Mutations in a nanobody designed against a Blautia obeum HicB family antitoxin

The target was the type II toxin-antitoxin system HicB family antitoxin from Blautia obeum.

Target sequence: MNYCIMMKYSAKENCYIVTVPDLPGCMADGKSPNEAYENVKNVIQEWIDTAMAAGRTIPEPSFGQDNF

Starting nanobody (VHH), numbered sequentially rather than by an antibody scheme: QVQLVESGGGLVQAGDSLRLACAASGITDSIRTMGWFRQAPGKEREYIARIIITRDKTYYADSVKGRYTISRDNAKNTAYLQMNSLKPEDTANYYCAATRSIIADDDEEYYAYWGQGTQVTVSS

Here is the predicted structure of the unmutated complex.
Amino acid sequence: MNYCIMMKYSAKENCYIVTVPDLPGCMADGKSPNEAYENVKNVIQEWIDTAMAAGRTIPEPSFGQDNF
Amino acid sequence: QVQLVESGGGLVQAGDSLRLACAASGITDSIRTMGWFRQAPGKEREYIARIIITRDKTYYADSVKGRYTISRDNAKNTAYLQMNSLKPEDTANYYCAATRSIIADDDEEYYAYWGQGTQVTVSS
Repeated sequence: MNYCIMMKYSAKENCYIVTVPDLPGCMADGKSPNEAYENVKNVIQEWIDTAMAAGRTIPEPSFGQDNF
Repeated sequence: QVQLVESGGGLVQAGDSLRLACAASGITDSIRTMGWFRQAPGKEREYIARIIITRDKTYYADSVKGRYTISRDNAKNTAYLQMNSLKPEDTANYYCAATRSIIADDDEEYYAYWGQGTQVTVSS
């Protein structure tokens, strides 16, 4: 299952910031686009594991699906 | 995969200072945020402060702003909470928390790892 990610450069923070629209609070940064991408993959897994351990619903990927 | 152990709690007098430490161990190299929460008897757990480790950026709850300072020792994977001008209403169990996410708000749901807590008691 693949979640859409959104990556932006933040001049204020001087880094790349990645958010995951379907997973509130799932957010990573990196000094390069590749580093930020690798980091957000780890954060997605942690988010899912934490939610499952707490008995919370795991949102299905919906943002940006079916547009390609 | 990550264990957090708080230390430095104890009994102090109003007006005193106290420094809490939170040592992280295990697979810690990807931890990005460490934070502190507290829970007074009969109350819900309350956000206090957090630090975004890679940028040393700190955030504080209004209830402690100006009195508390969060910091970090990169070499020891340890976060600290310096508490000054302590009041009896600061009496609580203090918890350290951590996550691989960089967090934009104070919601405890976003923290994956939690310590057992350390008690701080401030007498008048």

All structures and outcomes described here were computed, and none was confirmed by experiment.

(1) The binder mutation Y110R, in CDR3, scored far below the starting design. Y110 had rested against target loop residues P24 and G25, whereas the arginine variant could not be placed reliably on the target. In this sequence context, the flat ring may have provided support that a flexible, charged side chain could not.

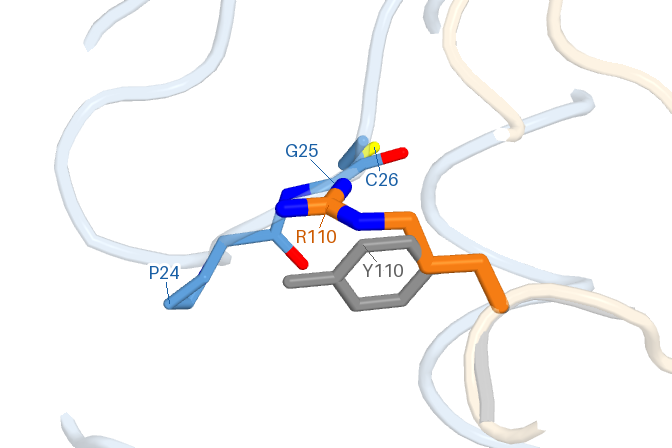
Y110R laid onto the earlier pose, with the old side chain in gray, the new one in orange and target P24, G25 and C26 in blue. In every panel, a dashed line is a polar contact in that particular model; the text counts only contacts that most of the models share.

(2) With I102V in CDR3, the modelled interface deteriorated sharply. I102 had formed a main-chain hydrogen bond with the backbone of target M27 and packed along the target strand at M27, A28 and D29. The variant had no dependable pose. Valine can form the same backbone bond, so the loss suggested that the extra carbon of isoleucine mattered for packing.

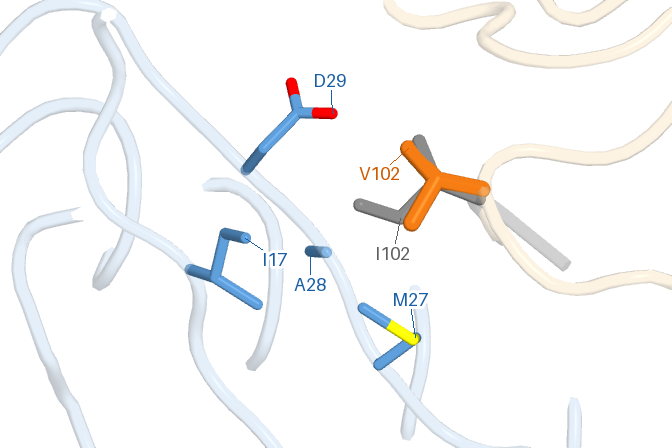
I102V beside target I17, M27, A28 and D29.

(3) Together, T54K in CDR2 and S101K in CDR3 were predicted to destabilize the complex severely. T54 had only grazed target D29, while S101 had hydrogen bonded to the backbone of target G25 and M27. No convincing binding mode emerged. Lysine may have been too long for the space at position 101, but neither mutation was tested alone.

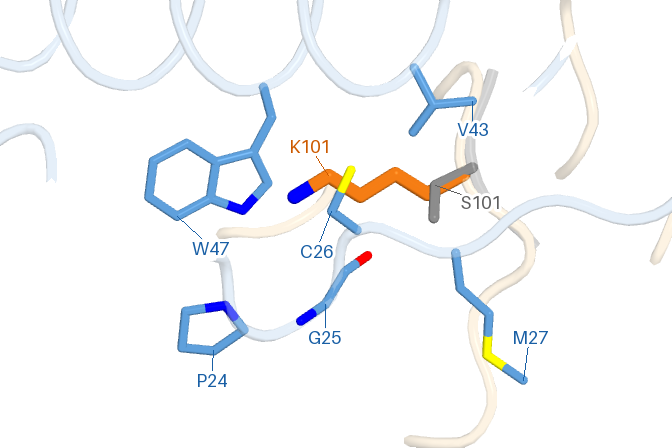
S101K laid onto the earlier pose, near target G25, M27, V43 and W47.

(4) Predicted affinity was higher with R55W in CDR2 and R100K in CDR3, and this variant became the running best. R55 had packed against target E13 and formed a salt bridge with target D29. W55 kept the E13 contact, reached target I17 and hydrogen bonded to D29, which gained a salt bridge from binder R32 in CDR1. K100 retained the packing and backbone hydrogen bond with target E46 but lost the salt bridge. The added nonpolar contact of tryptophan was a plausible source of the gain, although the two mutations were not separated.

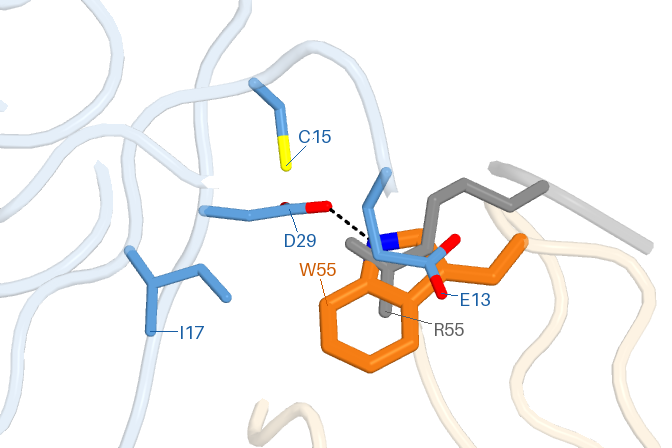
R55W with target E13, C15, I17 and D29.

(5) The W55S variant was expected to be a much weaker binder than the running best. Serine removed the ring that had covered target E13 and I17 and hydrogen bonded to D29, and the binder's placement became uncertain. A small polar side chain probably could not span these residues.

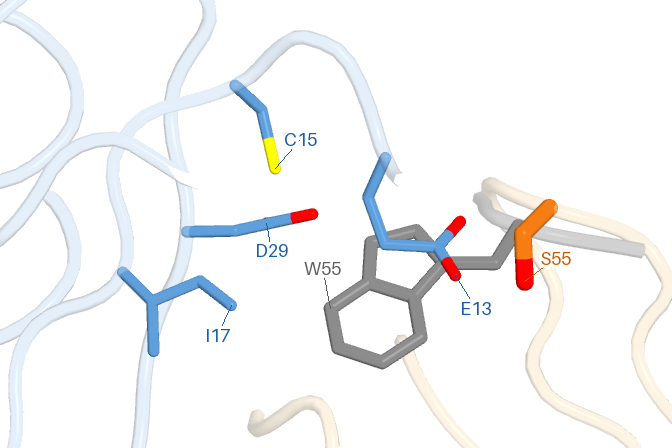
W55S superimposed on the earlier pose, with target E13, C15, I17 and D29.

(6) K57D, a charge reversal in CDR2, gave far lower predicted affinity. K57 had formed a salt bridge with target E13 while lying near the like-charged target K12. Aspartate might have suited K12, but the variant yielded no reliable complex. Replacing attraction to E13 with repulsion was a possible cause.

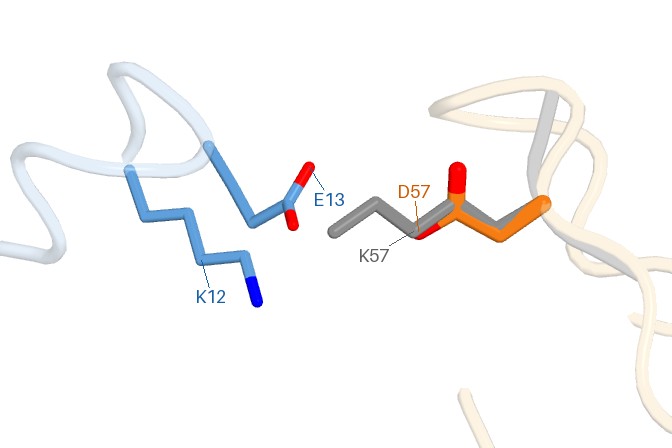
K57D laid onto the earlier pose, beside target K12 and E13.

(7) The CDR3 pair Y110N and Y111N scored far below the running best. Y110 had lain against target P24 and G25, and Y111 had made marginal contact with target T50. The variant could not be positioned with confidence. Shortening both side chains may have deprived the loop of packing, though the share of each mutation was unresolved.

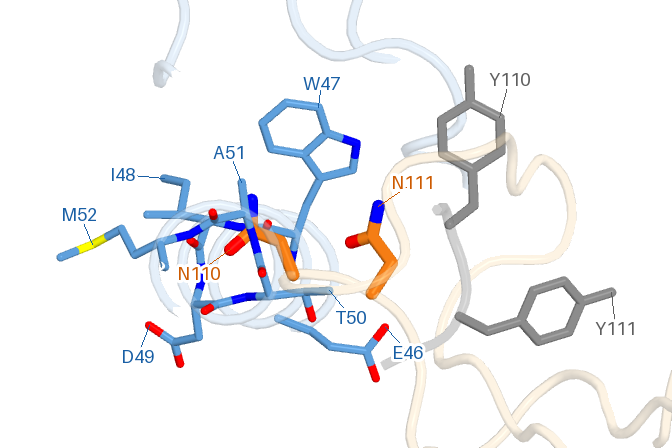
Y110N and Y111N superimposed on the earlier pose, with target residues E46 to M52.

(8) T54V was predicted to destabilize the complex greatly. In the running best, T54 hydrogen bonded to target D29, and with valine no trustworthy pose was obtained. Because valine has nearly the shape of threonine but lacks its hydroxyl, the result pointed to a need for a hydrogen bond donor beside this carboxylate.

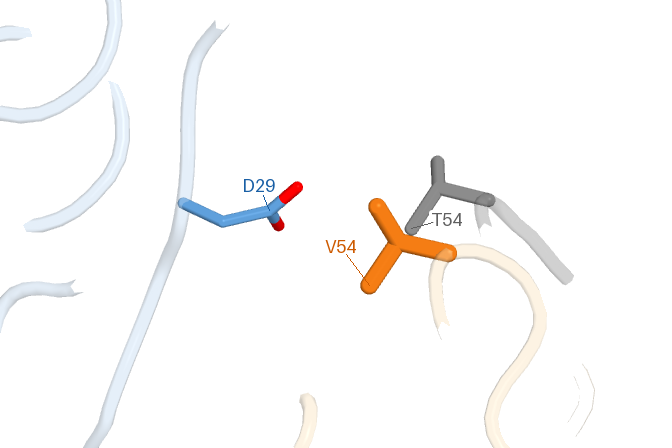
T54V next to target D29.

(9) The modelled interface deteriorated markedly with Y111L. Tyrosine and leucine both only brushed target T50, so the direct contacts did not explain the loss. The binder's pose shifted, however, suggesting that Y111 helped to hold CDR3 in shape.

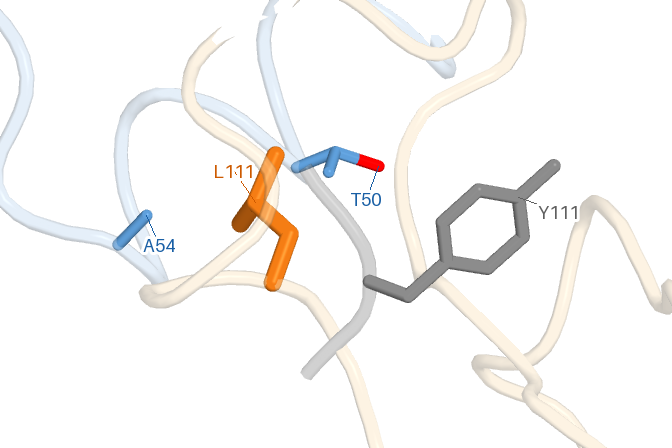
Y111L with target T50 and A54, the old binder laid onto the new pose.

(10) A112N in CDR3 was expected to make a far weaker binder. A112 had packed against E46 on the target helix, and the asparagine variant lacked a well-defined placement. The larger, polar amide may not have fitted where a methyl group had sat.

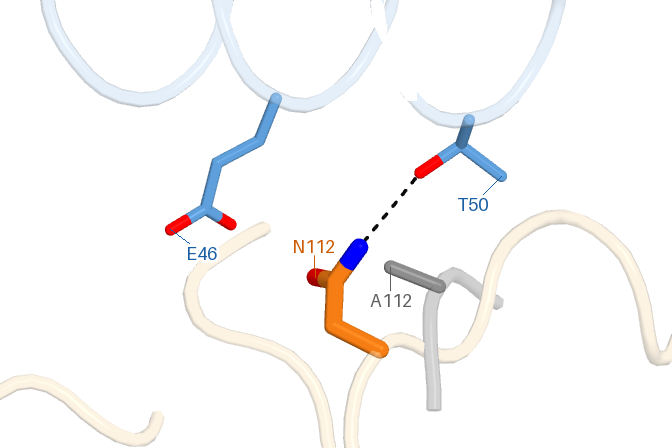
A112N near target E46 and T50.

(11) The modelled interface improved with E109W in CDR3, and the mutation was carried forward. In the running best, E109 had scarcely reached target T50 and R56. W109 packed against target W47, T50, A51, A54 and R56 and made a backbone hydrogen bond to T50. Binder Y110 gained contact with target W47 and lost it with P24. The salt bridge from binder K57 to target E13 and the hydrogen bond from binder S101 to target G25 also disappeared. Covering this largely nonpolar helix face with a broad ring apparently outweighed those losses.

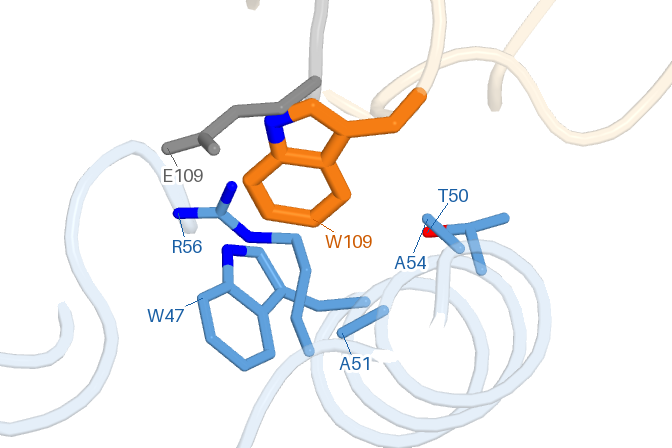
E109W with target W47, T50, A51, A54 and R56.

(12) Predicted affinity was lower with W55Y. In the running best, W55 contacted target E13, C15 and I17 and hydrogen bonded to D29. Tyrosine preserved all of this except the I17 contact, and binder S101 regained its bond to the backbone of target G25. The larger ring system of tryptophan thus seemed useful for reaching the hydrophobic I17, and W55 was retained.

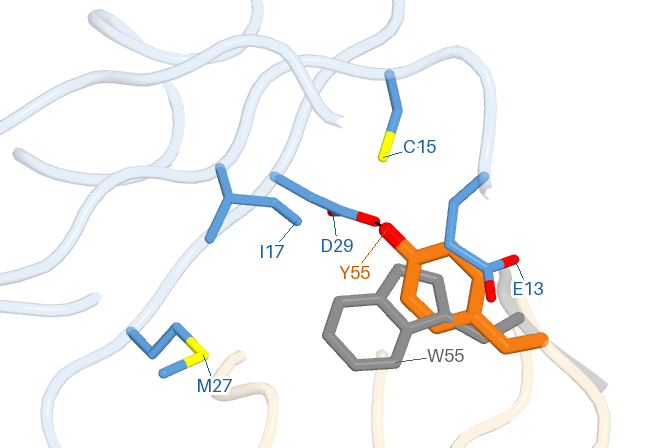
W55Y among target E13, C15, I17, M27 and D29.

(13) The combination of S101I and Y110H scored about level with the running best and was not adopted. I101 exchanged the serine's hydrogen bond to the backbone of target M27 for packing against target V43 and W47. H110 stayed against W47 but left target G25, and binder K57 recovered its salt bridge with target E13. These gains and losses may have cancelled out.

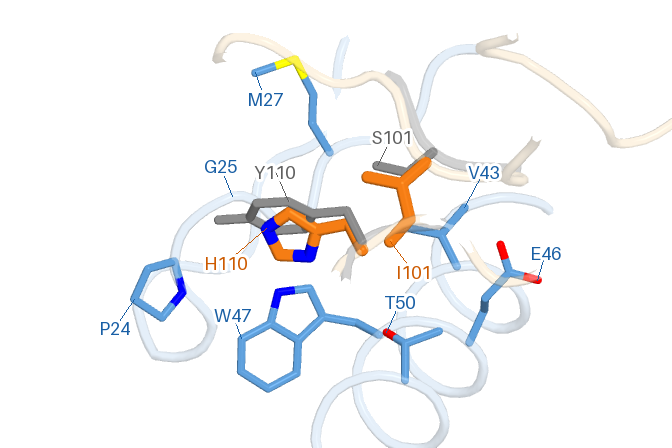
S101I and Y110H with target G25, M27, V43, W47 and nearby residues.

(14) S101F lowered predicted affinity steeply. Phenylalanine gave up the hydrogen bond to target M27 and contacted target V43, E46, W47 and T50. Despite this added packing, hydrogen bonds were lost from binder T99 and K100 to target E46, and from binder W109 to target T50. The bulky ring probably wedged the neighboring CDR3 residues away from their positions on the helix.

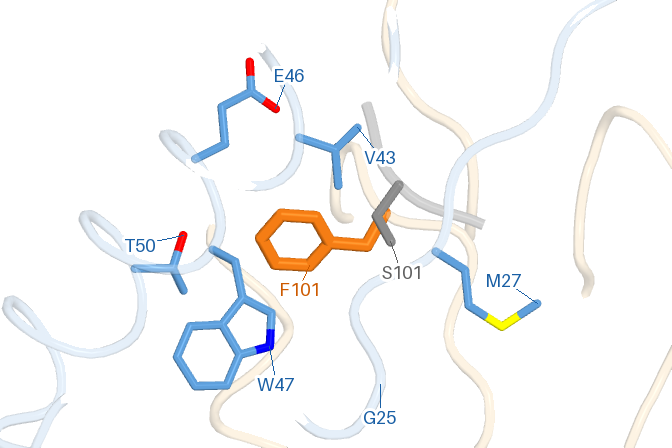
S101F beside target V43, E46, W47 and T50.

(15) Y110R, now made in a binder carrying W55, K100 and W109, was predicted to stabilize the complex and was kept. Y110 had packed against target G25 and W47. R110 maintained the W47 contact and hydrogen bonded to the G25 backbone, a role suited to a long side chain tipped with donors. The same mutation had scored far below the starting design in variant 1. One possible explanation was that W109 now anchored the loop and brought position 110 against W47, although the two backgrounds also differed at positions 55 and 100.

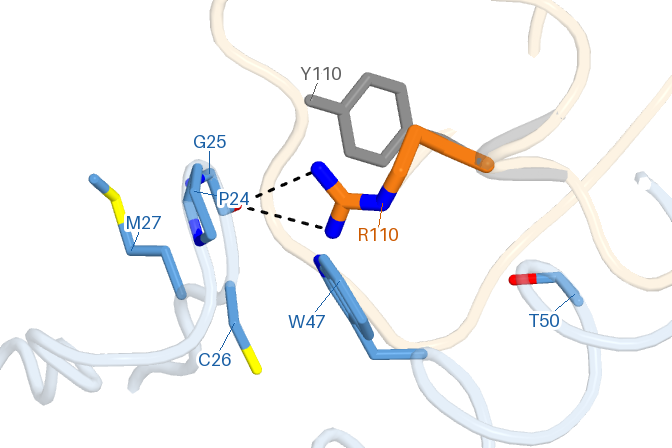
Y110R with target P24, G25, C26, M27, W47 and T50.

(16) A variant with S101A, A104K and Y113D, all in CDR3, scored above the running best and replaced it. A101 lost the serine's hydrogen bond to target M27 and made only light contact with target M27, V43 and E46. K104 packed against M27, whereas A104 had had no consistent target contact. Y113 had only skimmed target E46, and D113 placed a like charge near it, yet binder K100 gained a salt bridge to E46. The new packing and salt bridge may have outweighed the costs, but no single mutation could be credited.

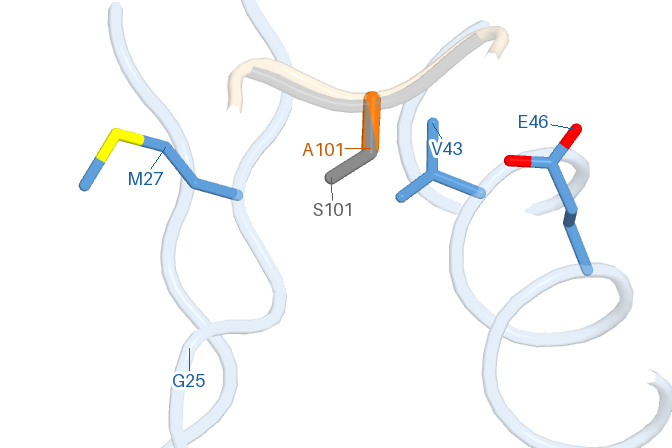
S101A near target G25, M27, V43 and E46.

(17) The reversion K100R left predicted affinity essentially unchanged, and K100 was retained. Both residues packed against target N42 and E46 and formed a backbone hydrogen bond and a salt bridge with E46. Either long, positively charged side chain appeared adequate in this background.

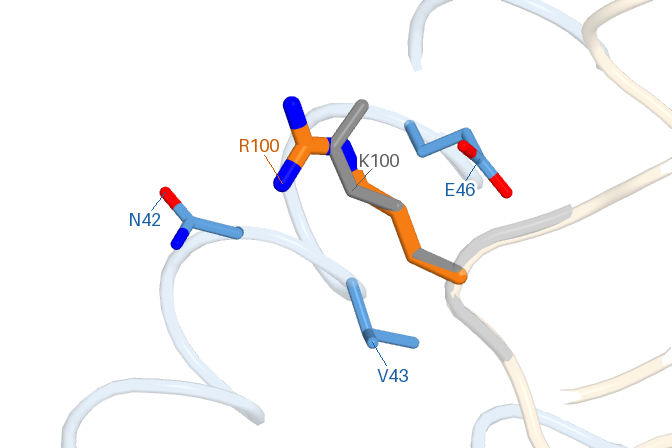
K100R with target N42, V43 and E46.

The best design overall was variant 16, which carried R55W, R100K, S101A, A104K, E109W, Y110R and Y113D. It scored far above the starting design, and its interface was predicted with confidence.

Final sequence: QVQLVESGGGLVQAGDSLRLACAASGITDSIRTMGWFRQAPGKEREYIARIIITWDKTYYADSVKGRYTISRDNAKNTAYLQMNSLKPEDTANYYCAATKAIIKDDDEWRYADWGQGTQVTVSS

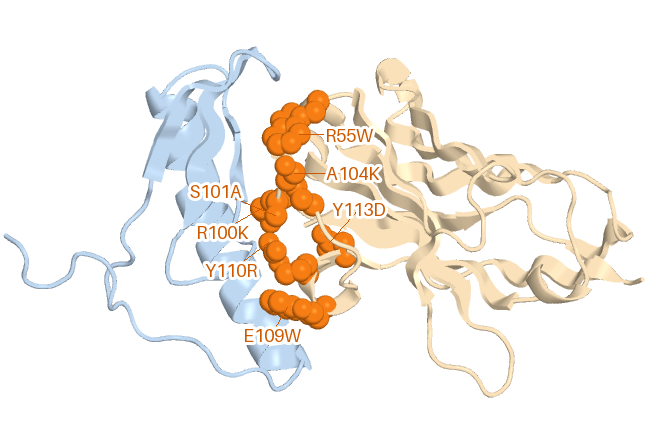
The whole final complex, with the target in pale blue, the binder in pale orange and the side chains that differ from the start as orange spheres.

Taken together, the predictions favored a binder whose CDR3 spanned the target's M27 to D29 strand and the helix bearing E46 and W47. Binder position 102 preferred isoleucine along the strand, and position 109 preferred tryptophan over the nonpolar helix face. With W109 present, arginine at 110 linked target W47 to the G25 backbone. Target E46 was met by a hydrogen bond from binder T99, lysine or arginine at 100, and a small alanine at 112. In CDR2, the predictions favored tryptophan at 55 against target E13 and I17, lysine over aspartate at 57, and a hydroxyl at 54 for target D29, which also paired with binder R32. Binder A101, K104 and D113 were supported only as a group.

The changes to avoid, according to the predictions, were smaller side chains at binder positions 55 and 102, loss of the hydroxyl at 54, a negative charge at 57, asparagine at 112, and replacement of Y111, even though it made little target contact. Position 101 accommodated serine and, alongside other mutations, alanine or isoleucine, but the modelled interface favored keeping a bulky aromatic ring out of that site.